Q: The target is bacterial phosphoenolpyruvate synthase, possibly just one domain of it: MKLLLKGIPASVGKVSGKARVISLSKESNKLEFGEILVVKITDAQMFVDIMTKAKGLVTDLGGVTSHPAIVSRELGIPCVVATQKATNIIKTGMKIVVDGEKGEVYESD

The starting binder is a nanobody, numbered sequentially along its chain: QVQLQESGGGLVQAGGSLRLSCAASGNTSGIKNMGWYRQAPGKEREFVAAITRVGITNYADSVKGRFTISRDNAKNTVYLQMNSLKPEDTAVYYCASNAGRYWGQGTQVTVSS

This is the structural model for those sequences.
């Protein structure tokens, strides 16, 4: 596995899956079941799609008390925030691993 | 470690009802979001319903108005009440927690026409 990004660990756990990069909150319906959501930041519009579809969450912005951190802990999914450039580096369809304990994101084979 | 055990599956006539249960055991302190997913033969596993620890629910469009998810946090158990069952509801139903981080073994639901 190749280390892609570091950020702030926001919700513990480790998952692998296909990335879904979303630019706008209103596009969260593009998320498919079992994907890892990659976005600049989350907000209340995205909650239902995250709850029902996302197995992990990676954001460019945010901190330990930001919306993505709070939501990911509530739902029990691994989350890394404050990666700065996840939406630029990660492409939809890329297989990634989210390490919510170390605050790291890897590309997997 | 967490174990999820489904029960309540079986054979039922179209239009009938079943109630599924999923009991969680082991280190359950990390269990937050719980839900039901199903897989018909030759198809991918699909979302059915989910419920958060505080009771926020969501349903797949195909089951809205027919299925009801609920939970008993004291028992670490989630339920799926399935009414007005149709043959297309036939599948193995899996309990899952934390958006599929933990899975049960599955319980068969067969709806005859």
């Amino acid at each position: 596995m190749k280390l892609l990004l570091k950020g702030i660990p926001a919700s513990v756990g480790k998952v692998s899956g296909k990335a879904r990069v979303i630019s706008l909150s209103k596009e969260s319906n593009k998320l498919e079941f079992g994907e890892i959501l990659v976005v600049k930041i989350t907000d209340a519009q995205m909650f239902v799609d995250i709850m029902t579809k996302a197995k992990g969450l990676v954001t460019d912005l945010g901190g330990v008390t930001s919306h993505p951190a709070i939501v990911s802990r509530e739902l029990g999914i691994p989350c890394v925030v404050a990666t700065q450039k996840a939406t630029n580096i990660i492409k939809t369809g890329m297989k990634i691993v989210v390490d919510g304990e170390k605050g790291e994101v890897y590309e997997s084979d | 470690q967490v174990q999820l055990q489904e029960s309540g599956g079986g054979l039922v006539q179209a239009g009938g009802s079943l109630r599924l249960s999923c009991a969680a055991s082991g280190n359950t302190s990390g269990i937050k979001n719980m839900g039901w997913y199903r897989q018909a033969p030759g198809k991918e596993r699909e979302f059915v319903a989910a419920i958060t620890r505080v009771g926020i629910t969501n349903y797949a469009d195909s089951v809205k108005g027919r299925f009801t998810i609920s939970r008993d946090n004291a028992k670490n158990t989630v339920y799926l009440q399935m009414n007005s069952l149709k043959p297309e509801d036939t599948a193995v139903y899996y309990c899952a927690s934390n958006a599929g981080r933990y899975w049960g073994q599955g319980t068969q639901v067969t709806v005859s026409s």

A: None of these binders has been made or assayed; all structures and binding effects are predictions.

Q: With N to Y at binder position 33, is binding tightened or loosened?

A: Loosened, by the look of the prediction. N33, in CDR1, hydrogen-bonds to the backbone of target M51 and rests against target L75. With tyrosine, the binder has no reliable placement on the target. The large ring may fit poorly where the small amide sits, so the starting sequence remains the working design.

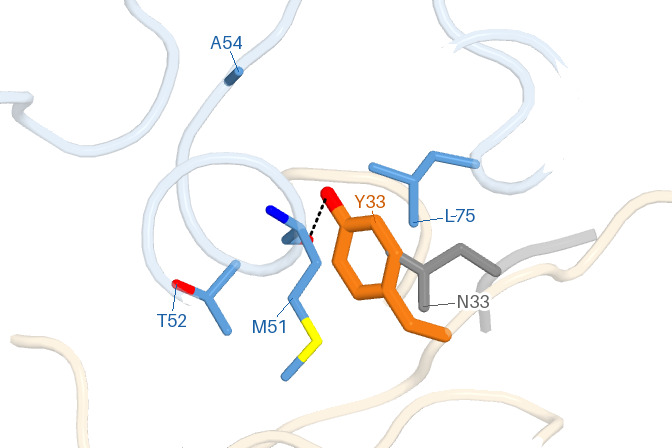
N to Y at position 33, with the old side chain gray, the new one orange, and target M51, T52, A54 and L75 blue. Only one of the repeated predictions is pictured each time, with dashes for its possible hydrogen bonds; some don't hold up in repeat predictions, and the text doesn't count them.

Q: Assess whether N to V at position 33 is likely to gain or lose affinity.

A: It is predicted to lose affinity, and the binding pose is again uncertain. Valine is compact, so bulk cannot be the whole story. Its branched, nonpolar side chain cannot hydrogen-bond to the target backbone, suggesting that both shape and polarity matter here.

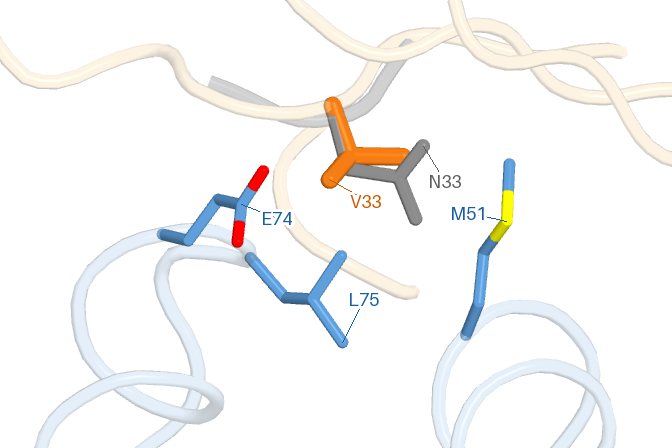
N to V at position 33, overlaid on the earlier pose, near target M51, E74 and L75.

Q: Tell me whether I to Q at position 56 affects binding.

A: It seems to: predicted binding weakens. I56, in CDR2, only grazes target F47 and M51, yet the glutamine variant finds no dependable pose. A polar amide may be a poor partner for those hydrophobic side chains.

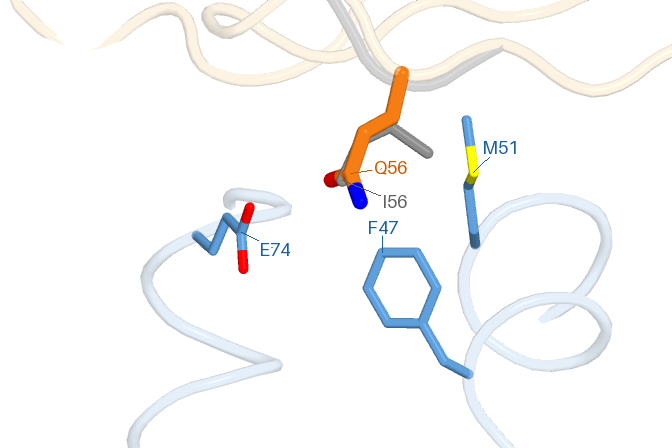
I to Q at position 56, overlaid on the earlier pose, near target F47, M51 and E74.

Q: Would K to F at position 32 outcompete the working design?

A: No, it would be expected to lose. K32, in CDR1, lies against target E74, L75 and G76, where a helix runs into a loop. Phenylalanine leaves the docking unresolved, perhaps because a rigid ring cannot follow this surface as a flexible lysine can.

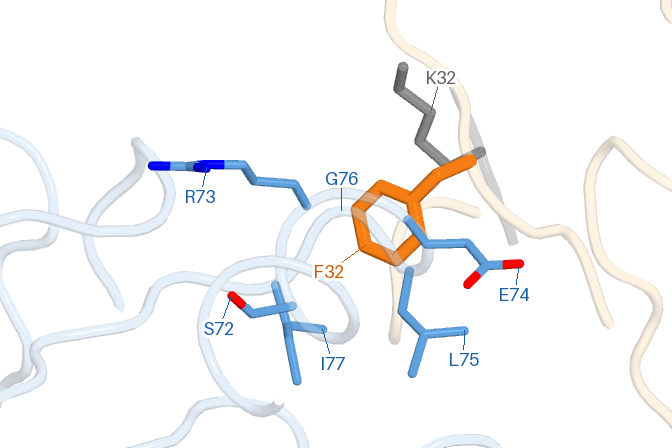
K to F at position 32, overlaid on the earlier pose, beside target residues S72 to I77.

Q: Does T to N at position 52 give the binder better affinity?

A: No, poorer predicted affinity. The binder's T52, in CDR2, sits against target M51, and the asparagine variant cannot be placed with confidence. Threonine's methyl group may suit the methionine better than an amide does.

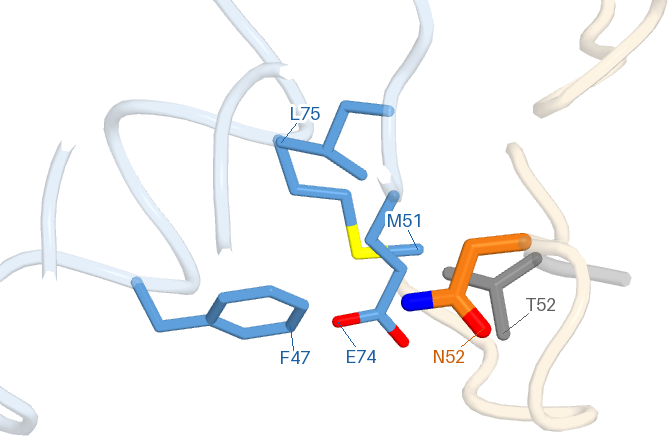
T to N at position 52, overlaid on the earlier pose, near target F47, M51, E74 and L75.

Q: Evaluate the effect of I to K at position 56.

A: Predicted affinity decreases. Isoleucine's light touch on target F47 and M51 gives way to an uncertain pose. Lysine might seem a match for the nearby target E74, but as with glutamine, a polar tip appears less welcome than a hydrocarbon.

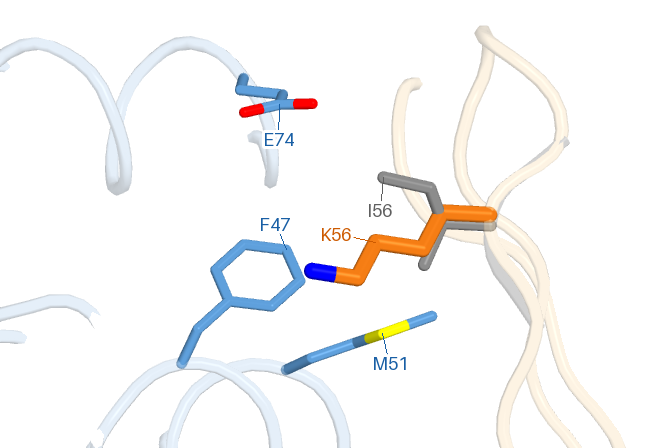
I to K at position 56, near target F47, M51 and E74.

Q: With K to I at position 32, is binding tightened or loosened?

A: Loosened, according to the prediction. No trustworthy arrangement replaces lysine's contacts with target E74, L75 and G76. Isoleucine, like phenylalanine, removes both charge and flexibility, and either could matter beside an acidic residue and exposed backbone.

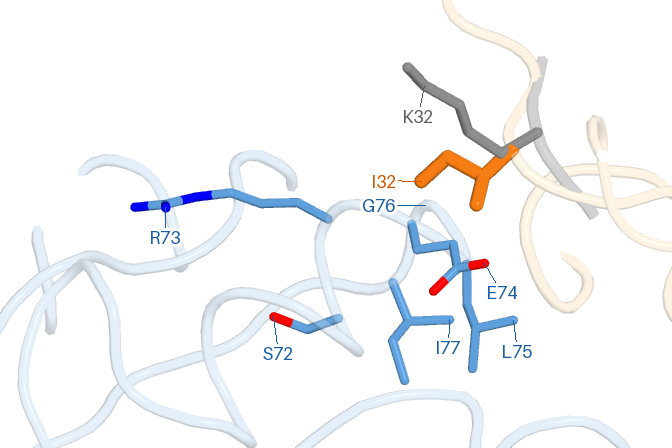
K to I at position 32, overlaid on the earlier pose, beside target residues S72 to I77.

Q: Is I to F at position 51 likely to gain or lose affinity?

A: Likely to lose it, as modelled. The binder's I51, in CDR2, scarcely reaches target M51, and the phenylalanine variant has no settled pose. So faint a contact explains little, though the ring might disturb the nanobody's own packing. The working design is still the starting sequence.

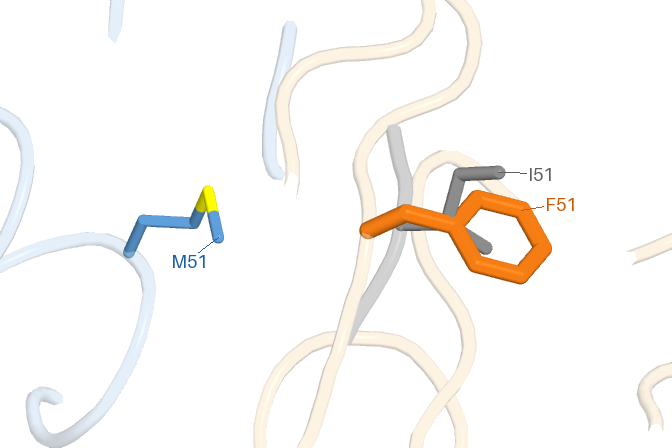
I to F at position 51, with target M51.

Q: Does V to S at position 54 affect how the binder binds?

A: It seems to: predicted binding improves greatly. V54, in CDR2, merely brushes target E74, whereas serine hydrogen-bonds to it. A small hydroxyl donor is a natural partner for a carboxylate, which valine cannot satisfy. The binder's I56 also settles against target F47, so the benefit may extend along the loop. S54 enters the working design.

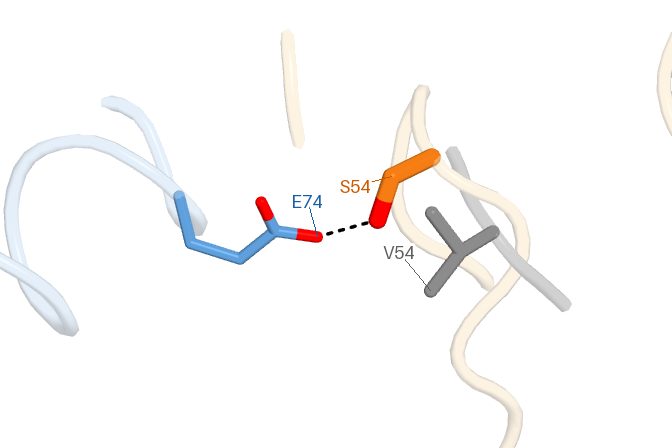
V to S at position 54, with target E74.

Q: On this new background, would I to Q at position 56 outcompete the working design?

A: No, it is predicted to lose by a wide margin. I56 now leans on both F47 and E74 of the target, and glutamine keeps only the F47 contact. Together with the earlier glutamine and lysine rounds, this suggests the site wants a branched, hydrophobic side chain.

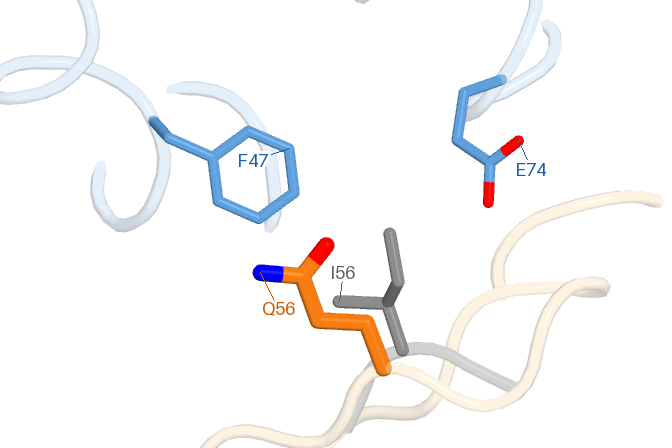
I to Q at position 56, with target F47 and E74.

Q: Does K to P at position 32 give better affinity than the working design has?

A: No, the computed affinity is poorer. Proline touches target L75 and G76 just as lysine does, but the binder's N98, in CDR3, loses its contact with target G76. Proline removes the charge and restricts the backbone, which may unsettle the neighboring loop.

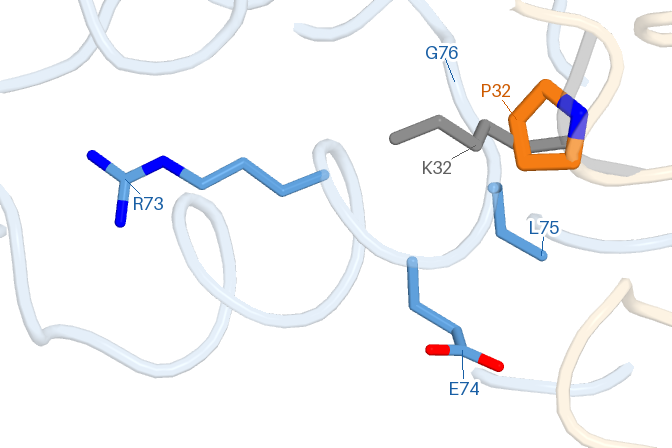
K to P at position 32, beside target R73, E74, L75 and G76.

Q: Evaluate the effect of G to E at position 30.

A: Affinity decreases in the prediction. G30, in CDR1, skims target G76, while glutamate makes no lasting contact with the target. That small change hardly explains the loss; possibly the loop depends on glycine's backbone freedom.

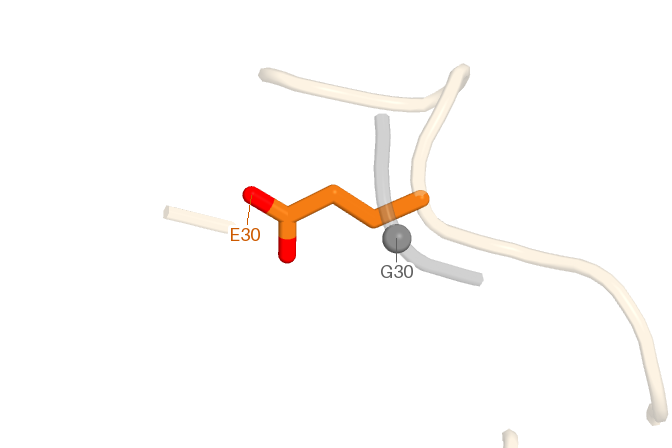
G to E at position 30, with no target residue close enough to be drawn.

Q: With A to V at position 99, is binding tightened or loosened?

A: Tightened, by the look of the model. A99, in CDR3, meets target K53 and A54. Valine keeps those contacts and also reaches target M51 and I77. Its extra methyl groups seem to fill hydrophobic space that alanine leaves open. V99 joins S54 in the working design.

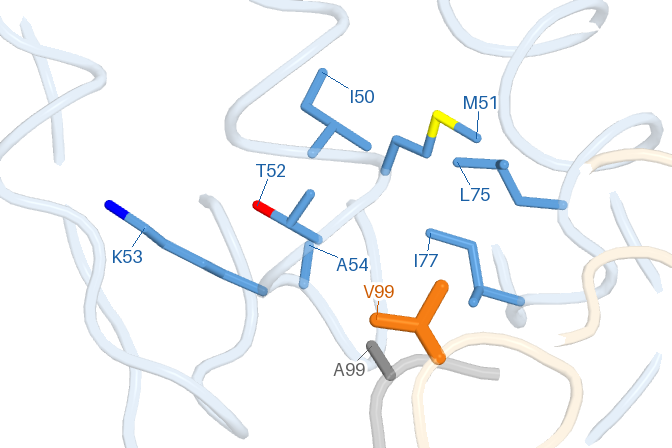
A to V at position 99, among target M51, K53, A54 and I77.

Q: Assess whether R to M at position 101 is likely to gain or lose affinity.

A: It is predicted to lose a great deal. R101, in CDR3, has only glancing contact with target G13, K14 and P78, yet with methionine the pose becomes unreliable. The contacts do not account for so large an effect. Arginine may support the loop's shape or contribute through its charge.

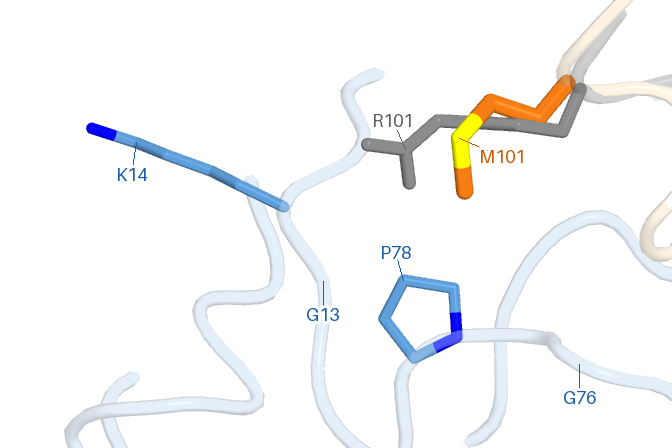
R to M at position 101, overlaid on the earlier pose, near target G13, K14, G76 and P78.

Q: Tell me whether N to K at position 33 affects binding.

A: It appears to: predicted binding weakens sharply. Lysine keeps the hydrogen bond to the backbone of target M51 and the contact with target L75, and adds packing against M51. The binder's I56 even regains a lapsed contact with target E74. But binder V99 loses its hold on target M51 and I77, perhaps crowded out by the longer side chain. Set beside tyrosine and valine, this suggests position 33 needs asparagine's compact shape as well as its polarity.

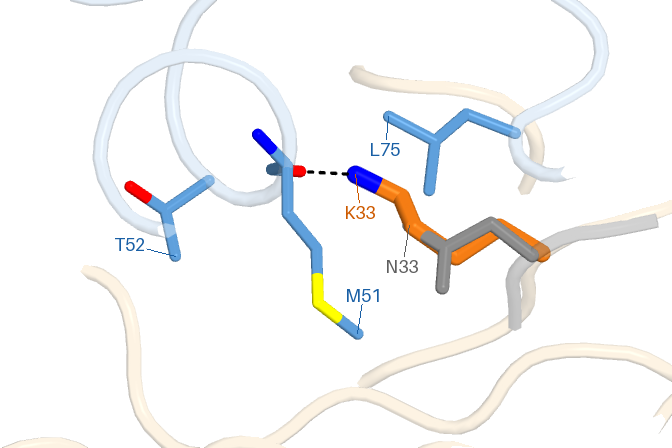
N to K at position 33, with target M51, T52 and L75.

Q: Would N to L at position 58 outcompete the working design?

A: Plausibly not; they look evenly matched in the prediction. N58, in CDR2, rests on V48 and M51 of a target helix, and the similarly sized leucine does the same. Binder I56 picks up target E74 and binder V99 picks up target L75, without a net benefit. Polarity seems to matter little here, and N58 stays.

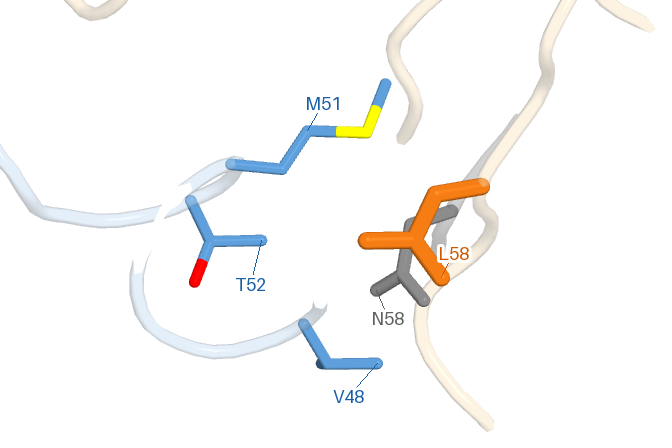
N to L at position 58, with target V48, M51 and T52.

Q: Does T to I at position 57 give the binder better affinity?

A: Yes, better predicted affinity. Threonine and isoleucine alike only graze target M51 from this CDR2 position. The neighboring binder I56 gains contact with target E74, but that also happens in rounds with no improvement, so the contacts leave the gain largely unexplained. Isoleucine may help hold CDR2 in a favorable shape. I57 is carried forward with S54 and V99.

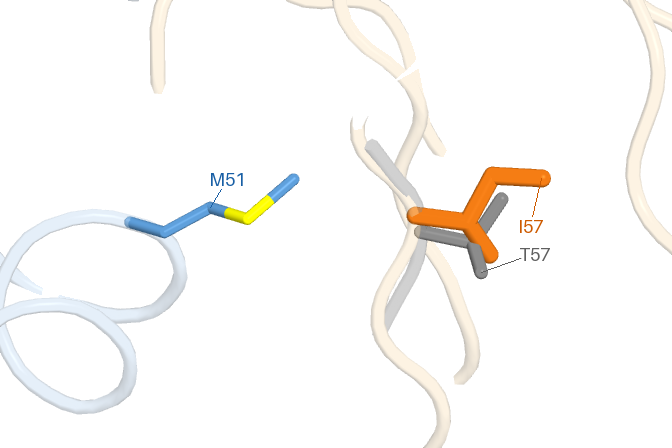
T to I at position 57, with target M51.

Q: Evaluate the effect of N to F at position 58.

A: Modelled affinity decreases. Phenylalanine touches target V48 and M51, just as asparagine does, so no lost contact accounts for it. Since leucine is tolerated, the likelier problem is the ring's size or rigidity against the helix. N58 is retained.

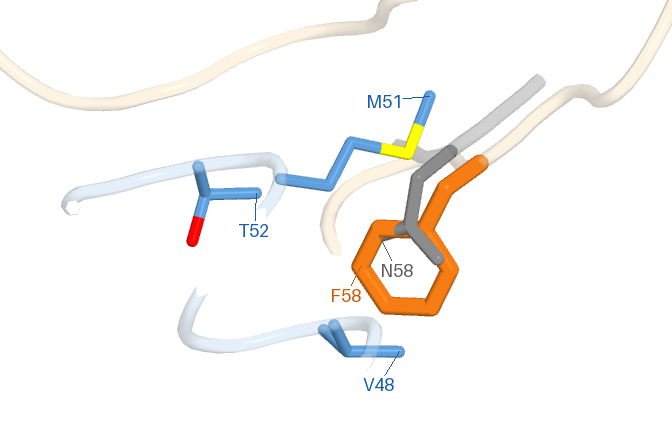
N to F at position 58, with target V48, M51 and T52.

Q: With K to Y at position 32, is binding tightened or loosened?

A: Loosened, going by the prediction. Tyrosine preserves lysine's contacts with target L75 and G76, so these do not reveal the cause. Phenylalanine, isoleucine, proline and tyrosine all lack lysine's charge and flexibility, and the rounds cannot separate the two. K32 stays.

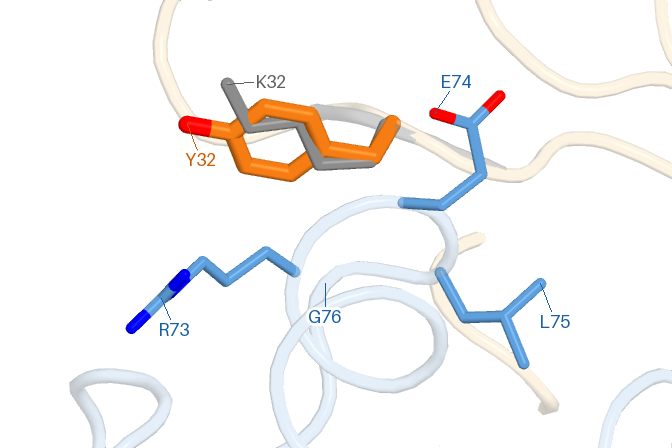
K to Y at position 32, beside target R73, E74, L75 and G76.

Q: Which design is best overall?

A: The one combining V to S at position 54, T to I at position 57 and A to V at position 99. It is predicted to bind far better than the starting design, with a confidently modelled interface. Its sequence is: QVQLQESGGGLVQAGGSLRLSCAASGNTSGIKNMGWYRQAPGKEREFVAAITRSGIINYADSVKGRFTISRDNAKNTVYLQMNSLKPEDTAVYYCASNVGRYWGQGTQVTVSS

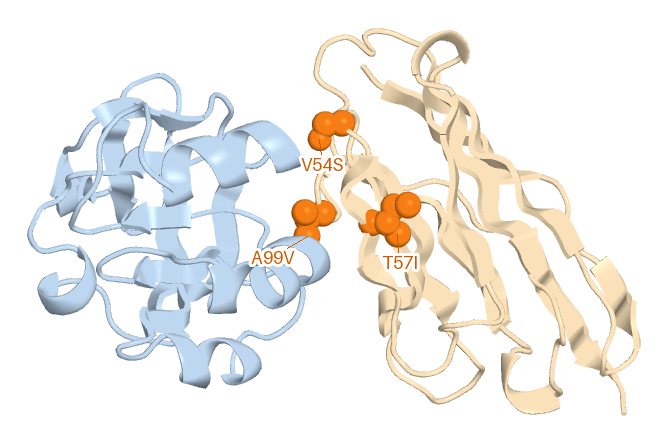
The final complex, with the target pale blue, the binder pale orange and the side chains that differ from the start as orange spheres.

Q: What does this target want from a binder?

A: The predictions favor small hydroxyl side chains facing target E74. Serine at binder position 54 brings the largest predicted gain, and in the final model the binder's T52 hydrogen-bonds to the same glutamate. They also favor branched hydrophobic residues: I56 against target F47, V99 reaching target M51 and I77, and I57, whose role seems indirect.

Around target L75 and G76, the preference is for lysine at binder position 32 and asparagine at 33, although the final model keeps only N33's packing and not its earlier hydrogen bond. Binder N98 hydrogen-bonds to the backbone of target G76. Position 58 accepts a medium-sized side chain, asparagine or leucine, against target V48 and M51. The framework contributes too, though no round varies it: binder Y37 and W103 meet target F33, Y37 hydrogen-bonds to the backbone of target T52, and binder F47 rests against that threonine.

The predictions disfavor aromatic rings at binder positions 32, 33, 51 and 58, long polar side chains at 33 and 56, and asparagine at 52. They also favor leaving the binder's G30 and R101 in place, since replacing either lowers predicted affinity despite how little each touches the target.